Biochemist: The site on CysQ, a 3'(2'),5'-bisphosphate nucleotidase from Cellvibrionales, is mostly helical, with greasy side chains lying among charged and polar ones. How does a 93-residue minibinder cover the former while satisfying the latter?

The target is: MVKGNNMDWKLMNSVLEIVSAAGESILQIYQSQDFDLRKKNDGTPLTCADLLAHQIILDGLKKLEPKTPILSEESKEIDSTVRAFWKRYWLVDPLDGTSEFLDRNGEFSVNVALIESHRPIMGVVHIPEKGTTYFGGSNAGAYKRDSLGQREITCRSVASVSKGNIPMVVMMSRRHGDTKAIELVERIKRLIGPCKVVNVGSSIKICMIAEGKADLYPRLSTTCEWDTAAAQAVLEAAGGAIFDKEMKVLGYNTKTDLKNPFFYAIGDTDFDWSRILL

The binder starts as: MKKRKFKEYNFEVNGKKVSLFVFFSEDNDKKPLGLPTNKEDDGTITVYAIVDDEKFNEKYGKDGQAVHSFDVPNESSVEEIIEIVKEKIKKLD

In silico complex, binder last:
């Protein structure tokens, strides 16, 4: 008997192809010879990459599921009273990591999530510059696809950290001056054991927890729902969780605005995070 | 899963600079490729164009944006696609 046959793998494979195509459109702009000239004039390479990826994703998703609404960062605002009736919709960030795109460090991603009943049940996070794709969904597991092939991924246990054998790995954005995150790292060192900080851009941080390369991501600054939904689906499928300071799992399209509370993403759900989180 | 290449072609239509973007499979860079479609598709592929003309984009672009999509026959060559897109832009303008 096939456990967890809730995933529509034909749909997932089509979404993977659409997201890959959007990623190739971003790479064309990213690698163009006139990128720096157009960037100086008006930021045109970022605008073109965002809009092209957005349109490719919308066209692809409309062909796959014509009646399913699409909410994208690049879309005109949709009235919260209209979207409040959506039970099933696509949530899209065509290009997450605009600073990383402009700085040309490759740490930008394409994000597509399927939301059902305020929860992300399917997610795809594609990193065009590396050709790496994370994907997963409810009762289907989480996967990483790259040049080495495709493999299932899971979060790691922090039991070895508690024993002092390996450091806890804390993901952070590339910004400086997050005093609360620094304070959290010092609490971990005092209460648990060795701690290493790794800085990466975009939703890649959450995916690194999903594949067992990191343990915690404290996001103590503003994000929008399209920044987290796809990676949350991957992380949850890998056994992890994302929650606010009241330990409430992040929900989607439950408010007038589309801003997330500050959150923590974790891999080991059996560990008592409430003892160390702020 | 098909890997794709995305190529850019530049031309002018009625004084407007147009950048046309077309997908190809990685192993056949001479035959344009579409995205996944519903079962009842009409035998077309979608291509994308950036039009450098604010007036055109305000009137015909989604939310006034510079990116436009066009459906072309799925057996079209690049040269045929360019001419189809030129004609579609001319008819709108």
């Amino acid at each position: 008997m096939v456990k967890g046959n809730n995933m529509d793998w034909k749909l997932m494979n089509s979404v993977l192809e659409i997201v890959s195509a959007a990623g190739e459109s971003i790479l064309q702009i990213y690698q163009s010879q006139d990128f720096d000239l157009r960037k100086k004039n008006d930021g045109t390479p970022l605008t073109c990459a965002d809009l092209l990826a957005h349109q490719i994703i919308l066209d692809g998703l409309k062909k796959l599921e014509p009646k399913t609404p699409i909410l994208s960062e690049e879309s005109k605002e949709i009235d919260s009273t209209v979207r409040a009736f959506w039970k099933r919709y696509w949530l899209v960030d065509p290009l997450d990591g605009t600073s990383e795109f402009l700085d040309r460090n490759g740490e930008f991603s394409v994000n597509v999530a399927l939301i059902e009943s305020h929860r992300p049940i399917m997610g795809v996070v594609h990193i065009p510059e590396k050709g790496t794709t994370y994907f997963g969904g409810s009762n289907a597991g989480a996967y990483k696809r790259d040049s080495l092939g495709q493999r299932e991924i899971t979060c790691r246990s922090v039991a070895s950290v508690s024993k002092g054998n390996i450091p806890m790995v804390v993901m952070m954005s590339r910004r400086h001056g997050d005093t609360k995150a620094i304070e959290l790292v010092e609490r971990i060192k005092r209460l648990i054991g060795p701690c290493k900080v790794v800085n990466v851009g975009s939703s890649i941080k959450i995916c690194m927890i999903a594949e067992g390369k990191a343990d915690l991501y404290p996001r103590l600054s503003t994000t929008c729902e399209w920044d987290t939904a796809a990676a949350q689906a991957v992380l949850e499928a890998a056994g992890g969780a994302i929650f606010d300071k009241e330990m409430k799992v992040l929900g989607y399209n439950t408010k007038t605005d589309l801003k997330n509370p500050f959150f923590y993403a974790i891999g080991d759900t059996d560990f008592d995070w409430s003892r160390i989180l702020l | 899963m098909k890997k794709r290449k995305f190529k850019e072609y530049n031309f002018e239509v009625n004084g407007k600079k147009v950048s046309l973007f077309v997908f190809f499979s990685e192993d056949n860079d001479k035959k344009p490729l579409g995205l996944p479609t519903n079962k009842e598709d009409d035998g077309t592929i979608t291509v994308y164009a950036i039009v450098d003309d604010e007036k055109f984009n305000e009137k015909y672009g989604k939310d006034g944006q510079a990116v436009h999509s066009f459906d072309v026959p799925n057996e079209s060559s690049v040269e045929e696609i360019i001419e189809i897109v030129k004609e579609k832009i001319k008819k709108l303008d």

Structural biologist: Mainly with the side chains of its strands, helped by loops. Every structure and binding effect we discuss is computed, not measured.

Biochemist: Take p.Met1Gly/p.Thr46Asp. Binder loop residue Met1 rests on target Leu16 and Glu17, while strand residue Thr46 hydrogen-bonds to target Lys63. Does this compromise binding?

Structural biologist: Yes, predicted binding suffers. Gly1 only grazes Glu17. Asp46 forms a salt bridge with Lys63 but sits near target Asp59. Lost packing or charge repulsion could be responsible.

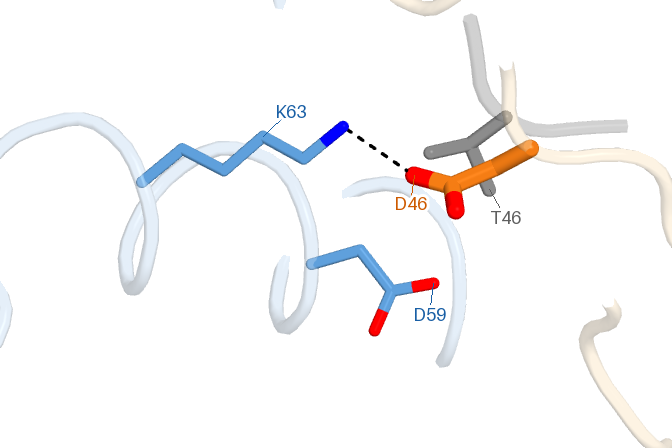
Binder p.Thr46Asp beside target Asp59 and Lys63, with the old side chain gray, the new one orange and target residues blue. The close-ups each come from a single predicted structure, whose polar contacts are dashed; the text counts only contacts that most of the models share.

Biochemist: Phe6, on the binder's first strand, lies against target Glu24, Ser25, Gln28, Leu52 and Ile56. If the starting design acquires p.Phe6Tyr, which way does binding move?

Structural biologist: Downward, most likely. Tyr6 keeps those neighbors and adds a backbone hydrogen bond to Gln28, so the contacts don't explain it. Perhaps the hydroxyl is costly to accommodate near nonpolar side chains.

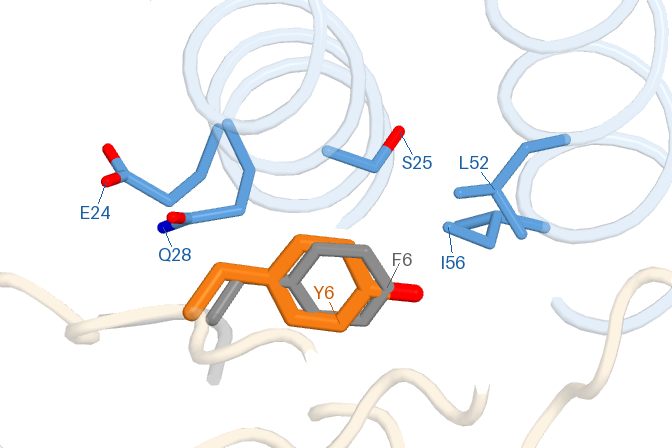
Binder p.Phe6Tyr among target Glu24, Ser25, Gln28, Leu52 and Ile56.

Biochemist: Now p.Phe6Tyr/p.Asn38Leu. Binder loop residue Asn38 touches target Lys63 and Leu64, hydrogen-bonding to the Lys63 backbone. Upgrade or downgrade?

Structural biologist: A predicted downgrade. Leu38 touches Leu64 but loses the hydrogen bond, and Tyr6 slips off target Gln28 and Leu52. Tyrosine is unfavorable alone, so leucine's share is unclear.

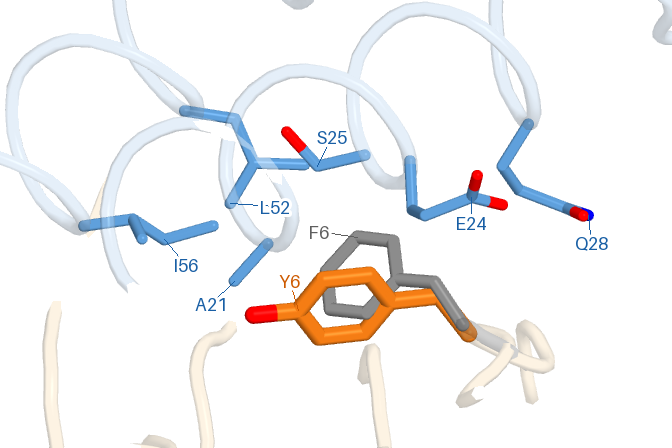
Binder p.Phe6Tyr with target Ala21, Glu24, Ser25, Gln28, Leu52 and Ile56.

Biochemist: Tyr48, on the binder's third strand, covers target Leu52, Gln55, Ile56 and Asp59, and hydrogen-bonds to Asp59. Tell me if p.Asn38Pro/p.Tyr48Phe, which also replaces that loop asparagine, compromises binding.

Structural biologist: Severely, by prediction. No reliable docking emerges, so there are no new contacts to read. Phenylalanine lacks the hydroxyl for Asp59, and proline could distort the loop, but I can't separate them.

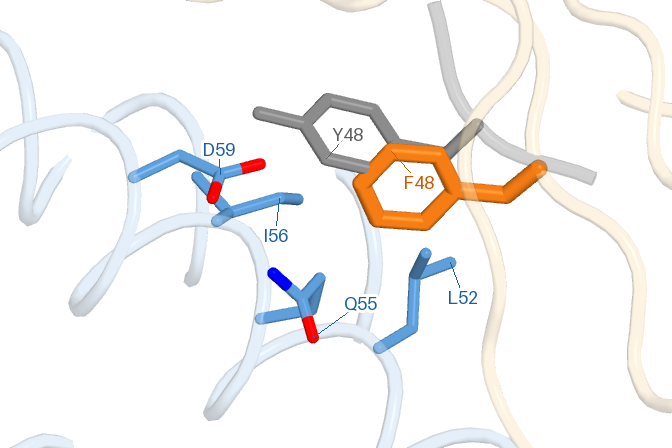
Binder p.Tyr48Phe with target Leu52, Gln55, Ile56 and Asp59.

Biochemist: Suppose that same tyrosine changes alone, through p.Tyr48Met. Where does binding go?

Structural biologist: Sharply downward, most likely, and the binder's placement is uncertain. Methionine is hydrophobic but offers neither a flat ring nor a hydrogen-bond donor, so greasiness alone seems insufficient.

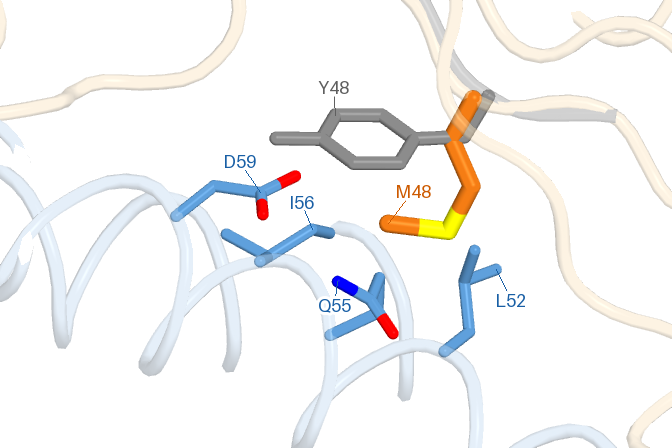
Binder p.Tyr48Met, laid onto the earlier design's pose, with target Leu52, Gln55, Ile56 and Asp59.

Biochemist: And p.Tyr48Lys, putting a positive charge where the tyrosine meets target Asp59: upgrade or downgrade?

Structural biologist: A large predicted downgrade, again without a trustworthy pose. Lysine could in principle pair with the aspartate, but probably covers target Leu52 and Ile56 poorly. Tyrosine seems to do both jobs.

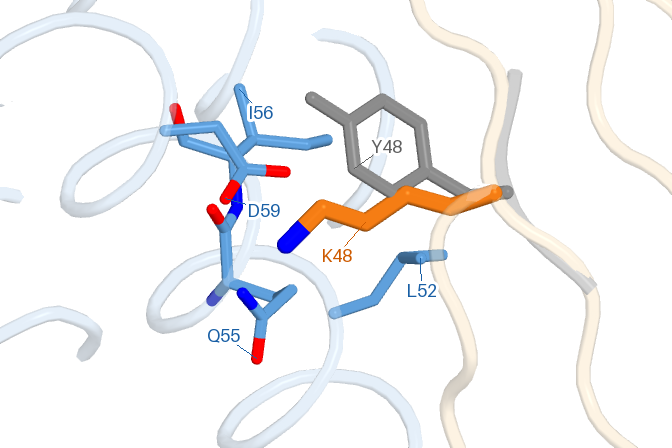
Binder p.Tyr48Lys, laid onto the earlier design's pose, with target Leu52, Gln55, Ile56 and Asp59.

Biochemist: Binder loop residue Leu35 leans on target Ile56, and strand residue Ser69 skims target Gln55 and Asp59. Does p.Leu35Ile/p.Ser69Gly hurt binding?

Structural biologist: It is predicted to. Ile35 meets Asp59 instead of Ile56, and Gly69 has no lasting contact. Losing a hydrophobic partner may matter, as may glycine loosening the strand. The starting design stays ahead.

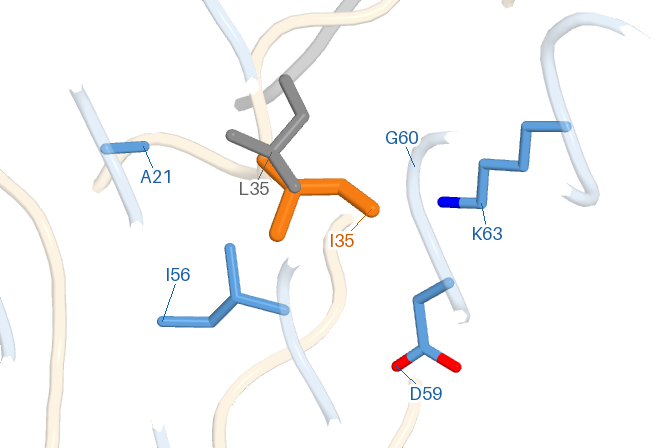
Binder p.Leu35Ile with target Ala21, Ile56, Asp59, Gly60 and Lys63.

Biochemist: Ala66, in a binder loop, makes no steady target contact. If the best design so far acquires p.Ala66Pro, which way does binding move?

Structural biologist: Upward, most likely, so this mutation is carried forward. Pro66 settles against target Leu51. Elsewhere, binder Glu8 reaches target Gln28, and binder Asn38 hydrogen-bonds to the target Leu64 backbone. Proline plausibly adds nonpolar contact while stiffening the loop.

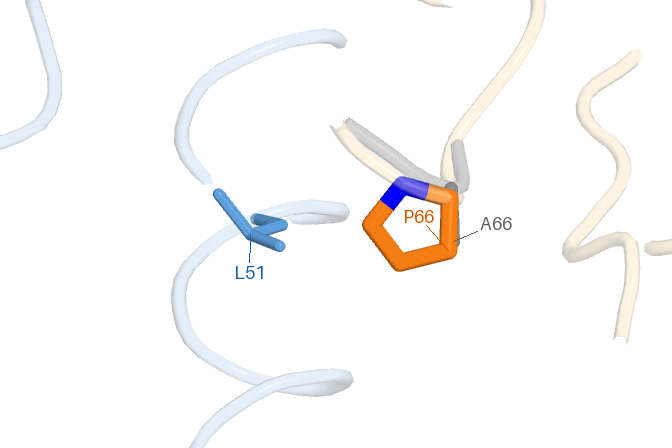
Binder p.Ala66Pro beside target Leu51.

Biochemist: That Glu8, on the binder's first strand, touches target Gln28 and forms a salt bridge with target Arg38. Is p.Glu8Gln an upgrade or a downgrade?

Structural biologist: Neither; a sideways move in the predictions, and it isn't kept. Gln8 gives up the salt bridge but hydrogen-bonds to Gln28 while still resting on it. The exchange may roughly balance.

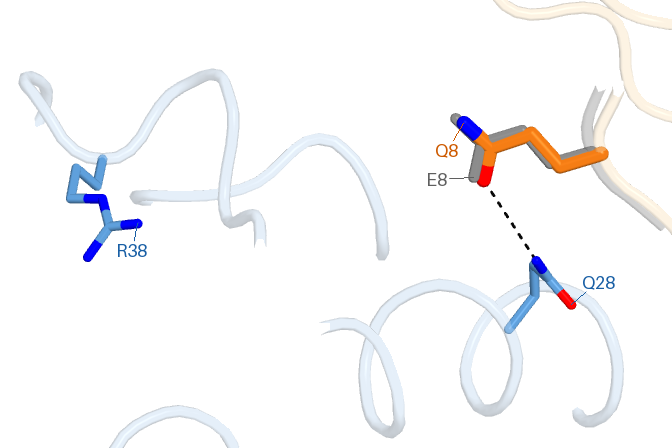
Binder p.Glu8Gln with target Gln28 and Arg38.

Biochemist: In the best design so far, binder Met1 lies against target Arg145. Tell me if p.Met1Trp compromises binding.

Structural biologist: No, predicted binding is about unchanged, and methionine stays. Trp1 spreads across target Leu16, Glu17, Thr133, Phe135 and Arg145. Extra contact at a presumably mobile chain end may be worth little.

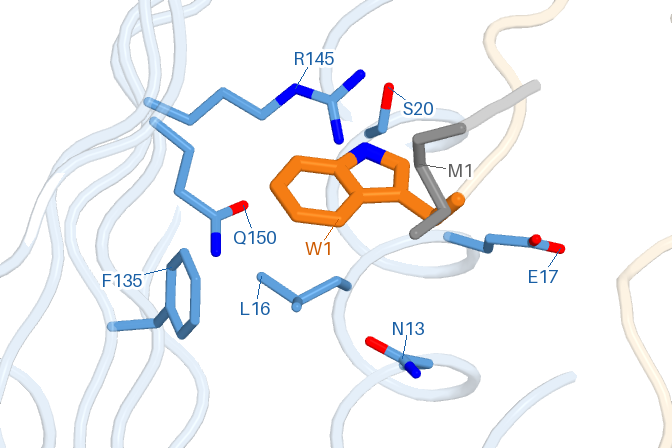
Binder p.Met1Trp with target residues including Leu16, Glu17, Phe135 and Arg145.

Biochemist: Binder Asn38 now hydrogen-bonds to the backbone of target Lys63 and Leu64, and binder loop residue Lys62 just brushes target Gln55. Where would p.Asn38Gly/p.Lys62Phe take binding?

Structural biologist: Downward, most likely. Phe62 finds target His54 and Ser75, but Gly38 loses those hydrogen bonds and merely skims target Lys10 and Ser14. Binder Arg4 also loses its salt bridge to target Glu17. The losses may outweigh the gains, though neither mutation can be singled out.

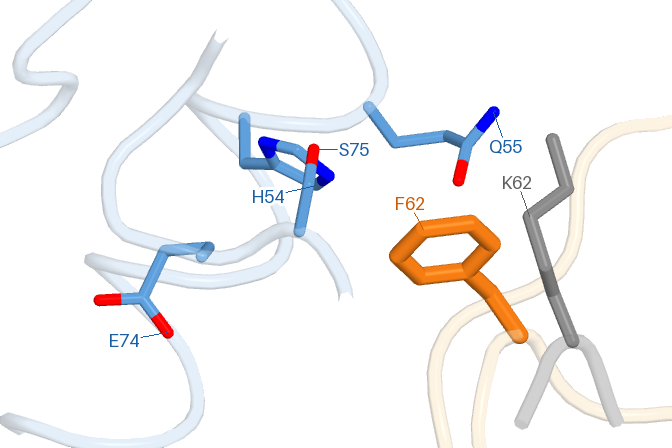
Binder p.Lys62Phe with target His54, Gln55, Glu74 and Ser75.

Biochemist: Back to binder Met1, resting on target Arg145. Is p.Met1Asn an upgrade or a downgrade?

Structural biologist: A predicted downgrade. Asn1 hardly reaches target Glu17 or Arg145. Since tryptophan is tolerated, the position seems to need some nonpolar bulk without rewarding more.

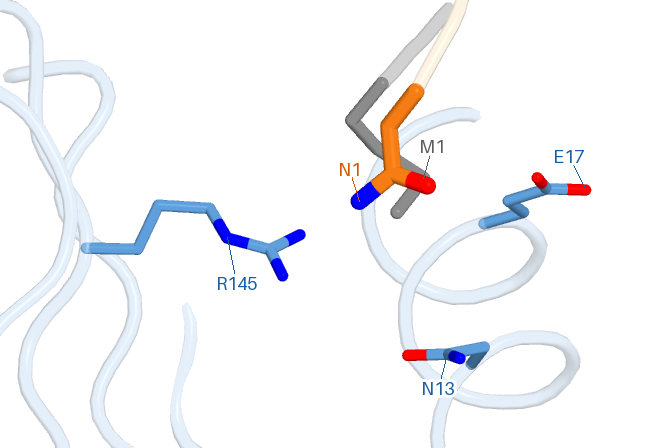
Binder p.Met1Asn with target Asn13, Glu17 and Arg145.

Biochemist: With Pro66 in the binder, its Phe6 touches target Glu24, Ser25, Leu52 and Ile56. Does p.Phe6Tyr compromise binding in this setting?

Structural biologist: Yes, predicted binding falls here too. Tyr6 gains target Gln28 but leaves Leu52, and binder Arg4 parts from target Glu17. The larger, more polar ring may simply fit poorly.

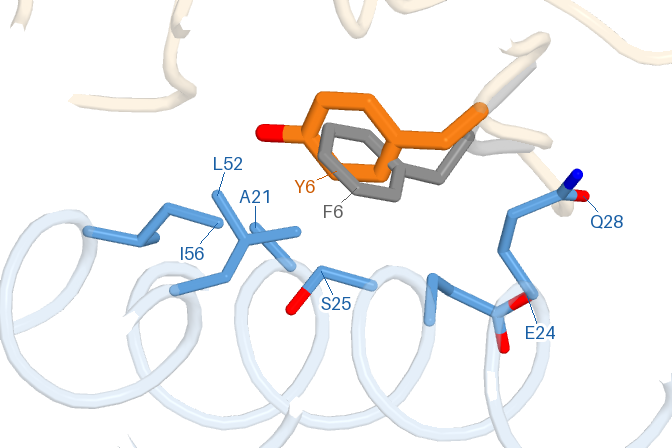
Binder p.Phe6Tyr among target Ala21, Glu24, Ser25, Gln28, Leu52 and Ile56.

Biochemist: Consider p.Glu8Gln/p.Lys39Asp. Binder Glu8 contacts target Gln28 and Arg38, and binder loop residue Lys39 touches the target's own Pro66. Which way does binding move?

Structural biologist: Upward, most likely, and both mutations are retained. Gln8 hydrogen-bonds to Gln28, Asp39 has no steady target contact, and binder Phe21 picks up target Ile29. Since p.Glu8Gln alone is neutral, p.Lys39Asp seems to matter, by itself or in combination. Its contacts don't show why.

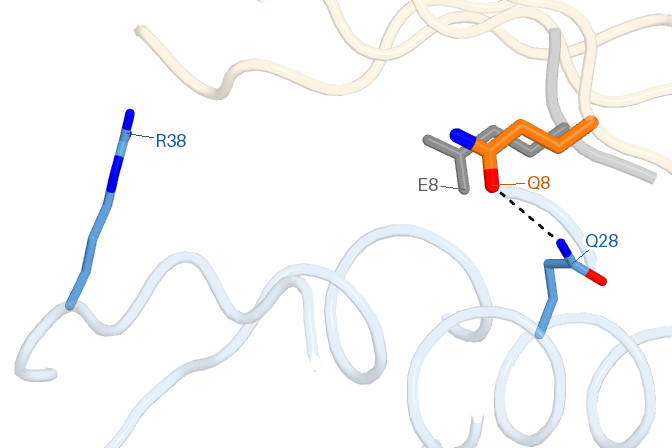
Binder p.Glu8Gln with target Gln28 and Arg38.

Biochemist: Binder Phe6 now contacts target Glu24, Ser25, Gln28, Leu52 and Ile56. Is p.Phe6Met an upgrade or a downgrade?

Structural biologist: A predicted upgrade, making this candidate the best design so far. Met6 touches only Ser25 and Gln28, so broader contact isn't the explanation. Given tyrosine's showing, a slimmer, flexible side chain may let the strand sit more comfortably.

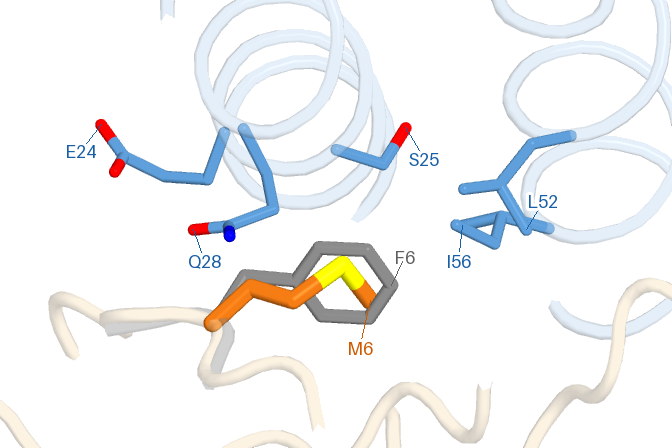
Binder p.Phe6Met among target Glu24, Ser25, Gln28, Leu52 and Ile56.

Biochemist: Binder loop residue Lys2 hydrogen-bonds through its backbone to target Glu17, which also forms a salt bridge with binder strand residue Arg4. Tell me if p.Lys2Arg/p.Arg4Ser compromises binding.

Structural biologist: No, predicted binding holds about level, and the pair isn't adopted. Arg2 only brushes target Glu17 and Ala21, and Ser4 grazes target Glu24. Binder Thr46 loses its hydrogen bond to target Lys63, while binder Pro36 shifts from target Ile18 to Ala21. Those polar links may be dispensable, or offset by repacking.

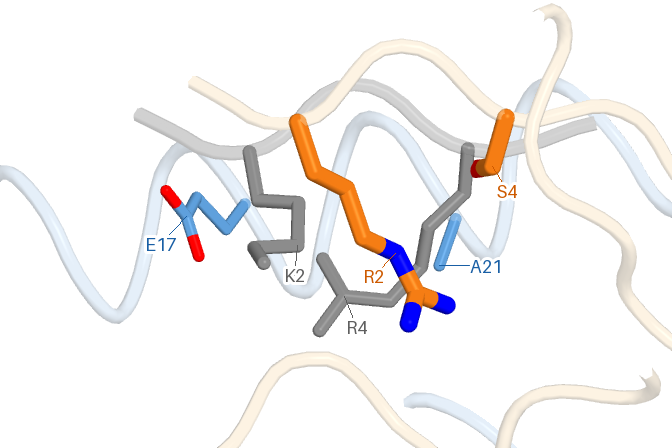
Binder p.Lys2Arg/p.Arg4Ser with target Glu17 and Ala21.

Biochemist: Which design comes out best overall?

Structural biologist: The one carrying p.Phe6Met/p.Glu8Gln/p.Lys39Asp/p.Ala66Pro. It is predicted to bind far better than the start, with a confidently modelled interface.

Its sequence is: MKKRKMKQYNFEVNGKKVSLFVFFSEDNDKKPLGLPTNDEDDGTITVYAIVDDEKFNEKYGKDGQPVHSFDVPNESSVEEIIEIVKEKIKKLD

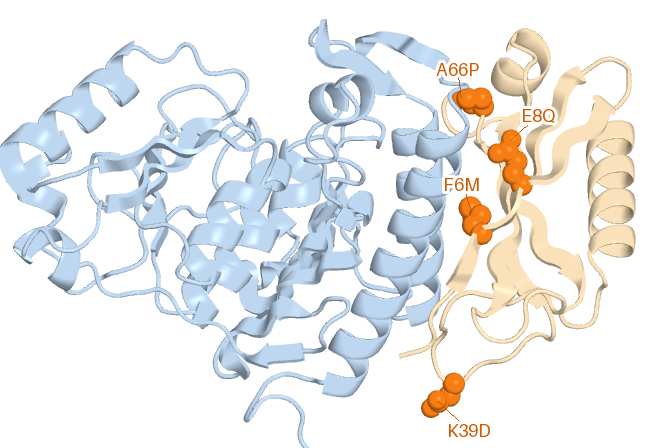
The final complex, with the target pale blue, the binder pale orange and side chains that differ from the start as orange spheres.

Biochemist: So what does this target want from a binder?

Structural biologist: The predictions favor tyrosine at binder position 48, covering target Leu52 and Ile56 while hydrogen-bonding to Asp59. Around it, binder Phe21, Phe23, Leu35, Pro36, Ile50 and Val67 supply nonpolar packing on the helices, though none is varied alone. They also favor proline at binder position 66 against target Leu51, methionine at 6, glutamine at 8 together with aspartate at 39, and a sizeable nonpolar residue at 1.

They disfavor methionine or lysine at 48, tyrosine at 6 and asparagine at 1. Replacing binder Asn38 or putting an acid at 46 near target Asp59 looks risky, though that evidence comes only from paired mutations. Avoid chasing contact for its own sake: in these models, tryptophan at 1 touches more and gains nothing, while methionine at 6 touches less and does better.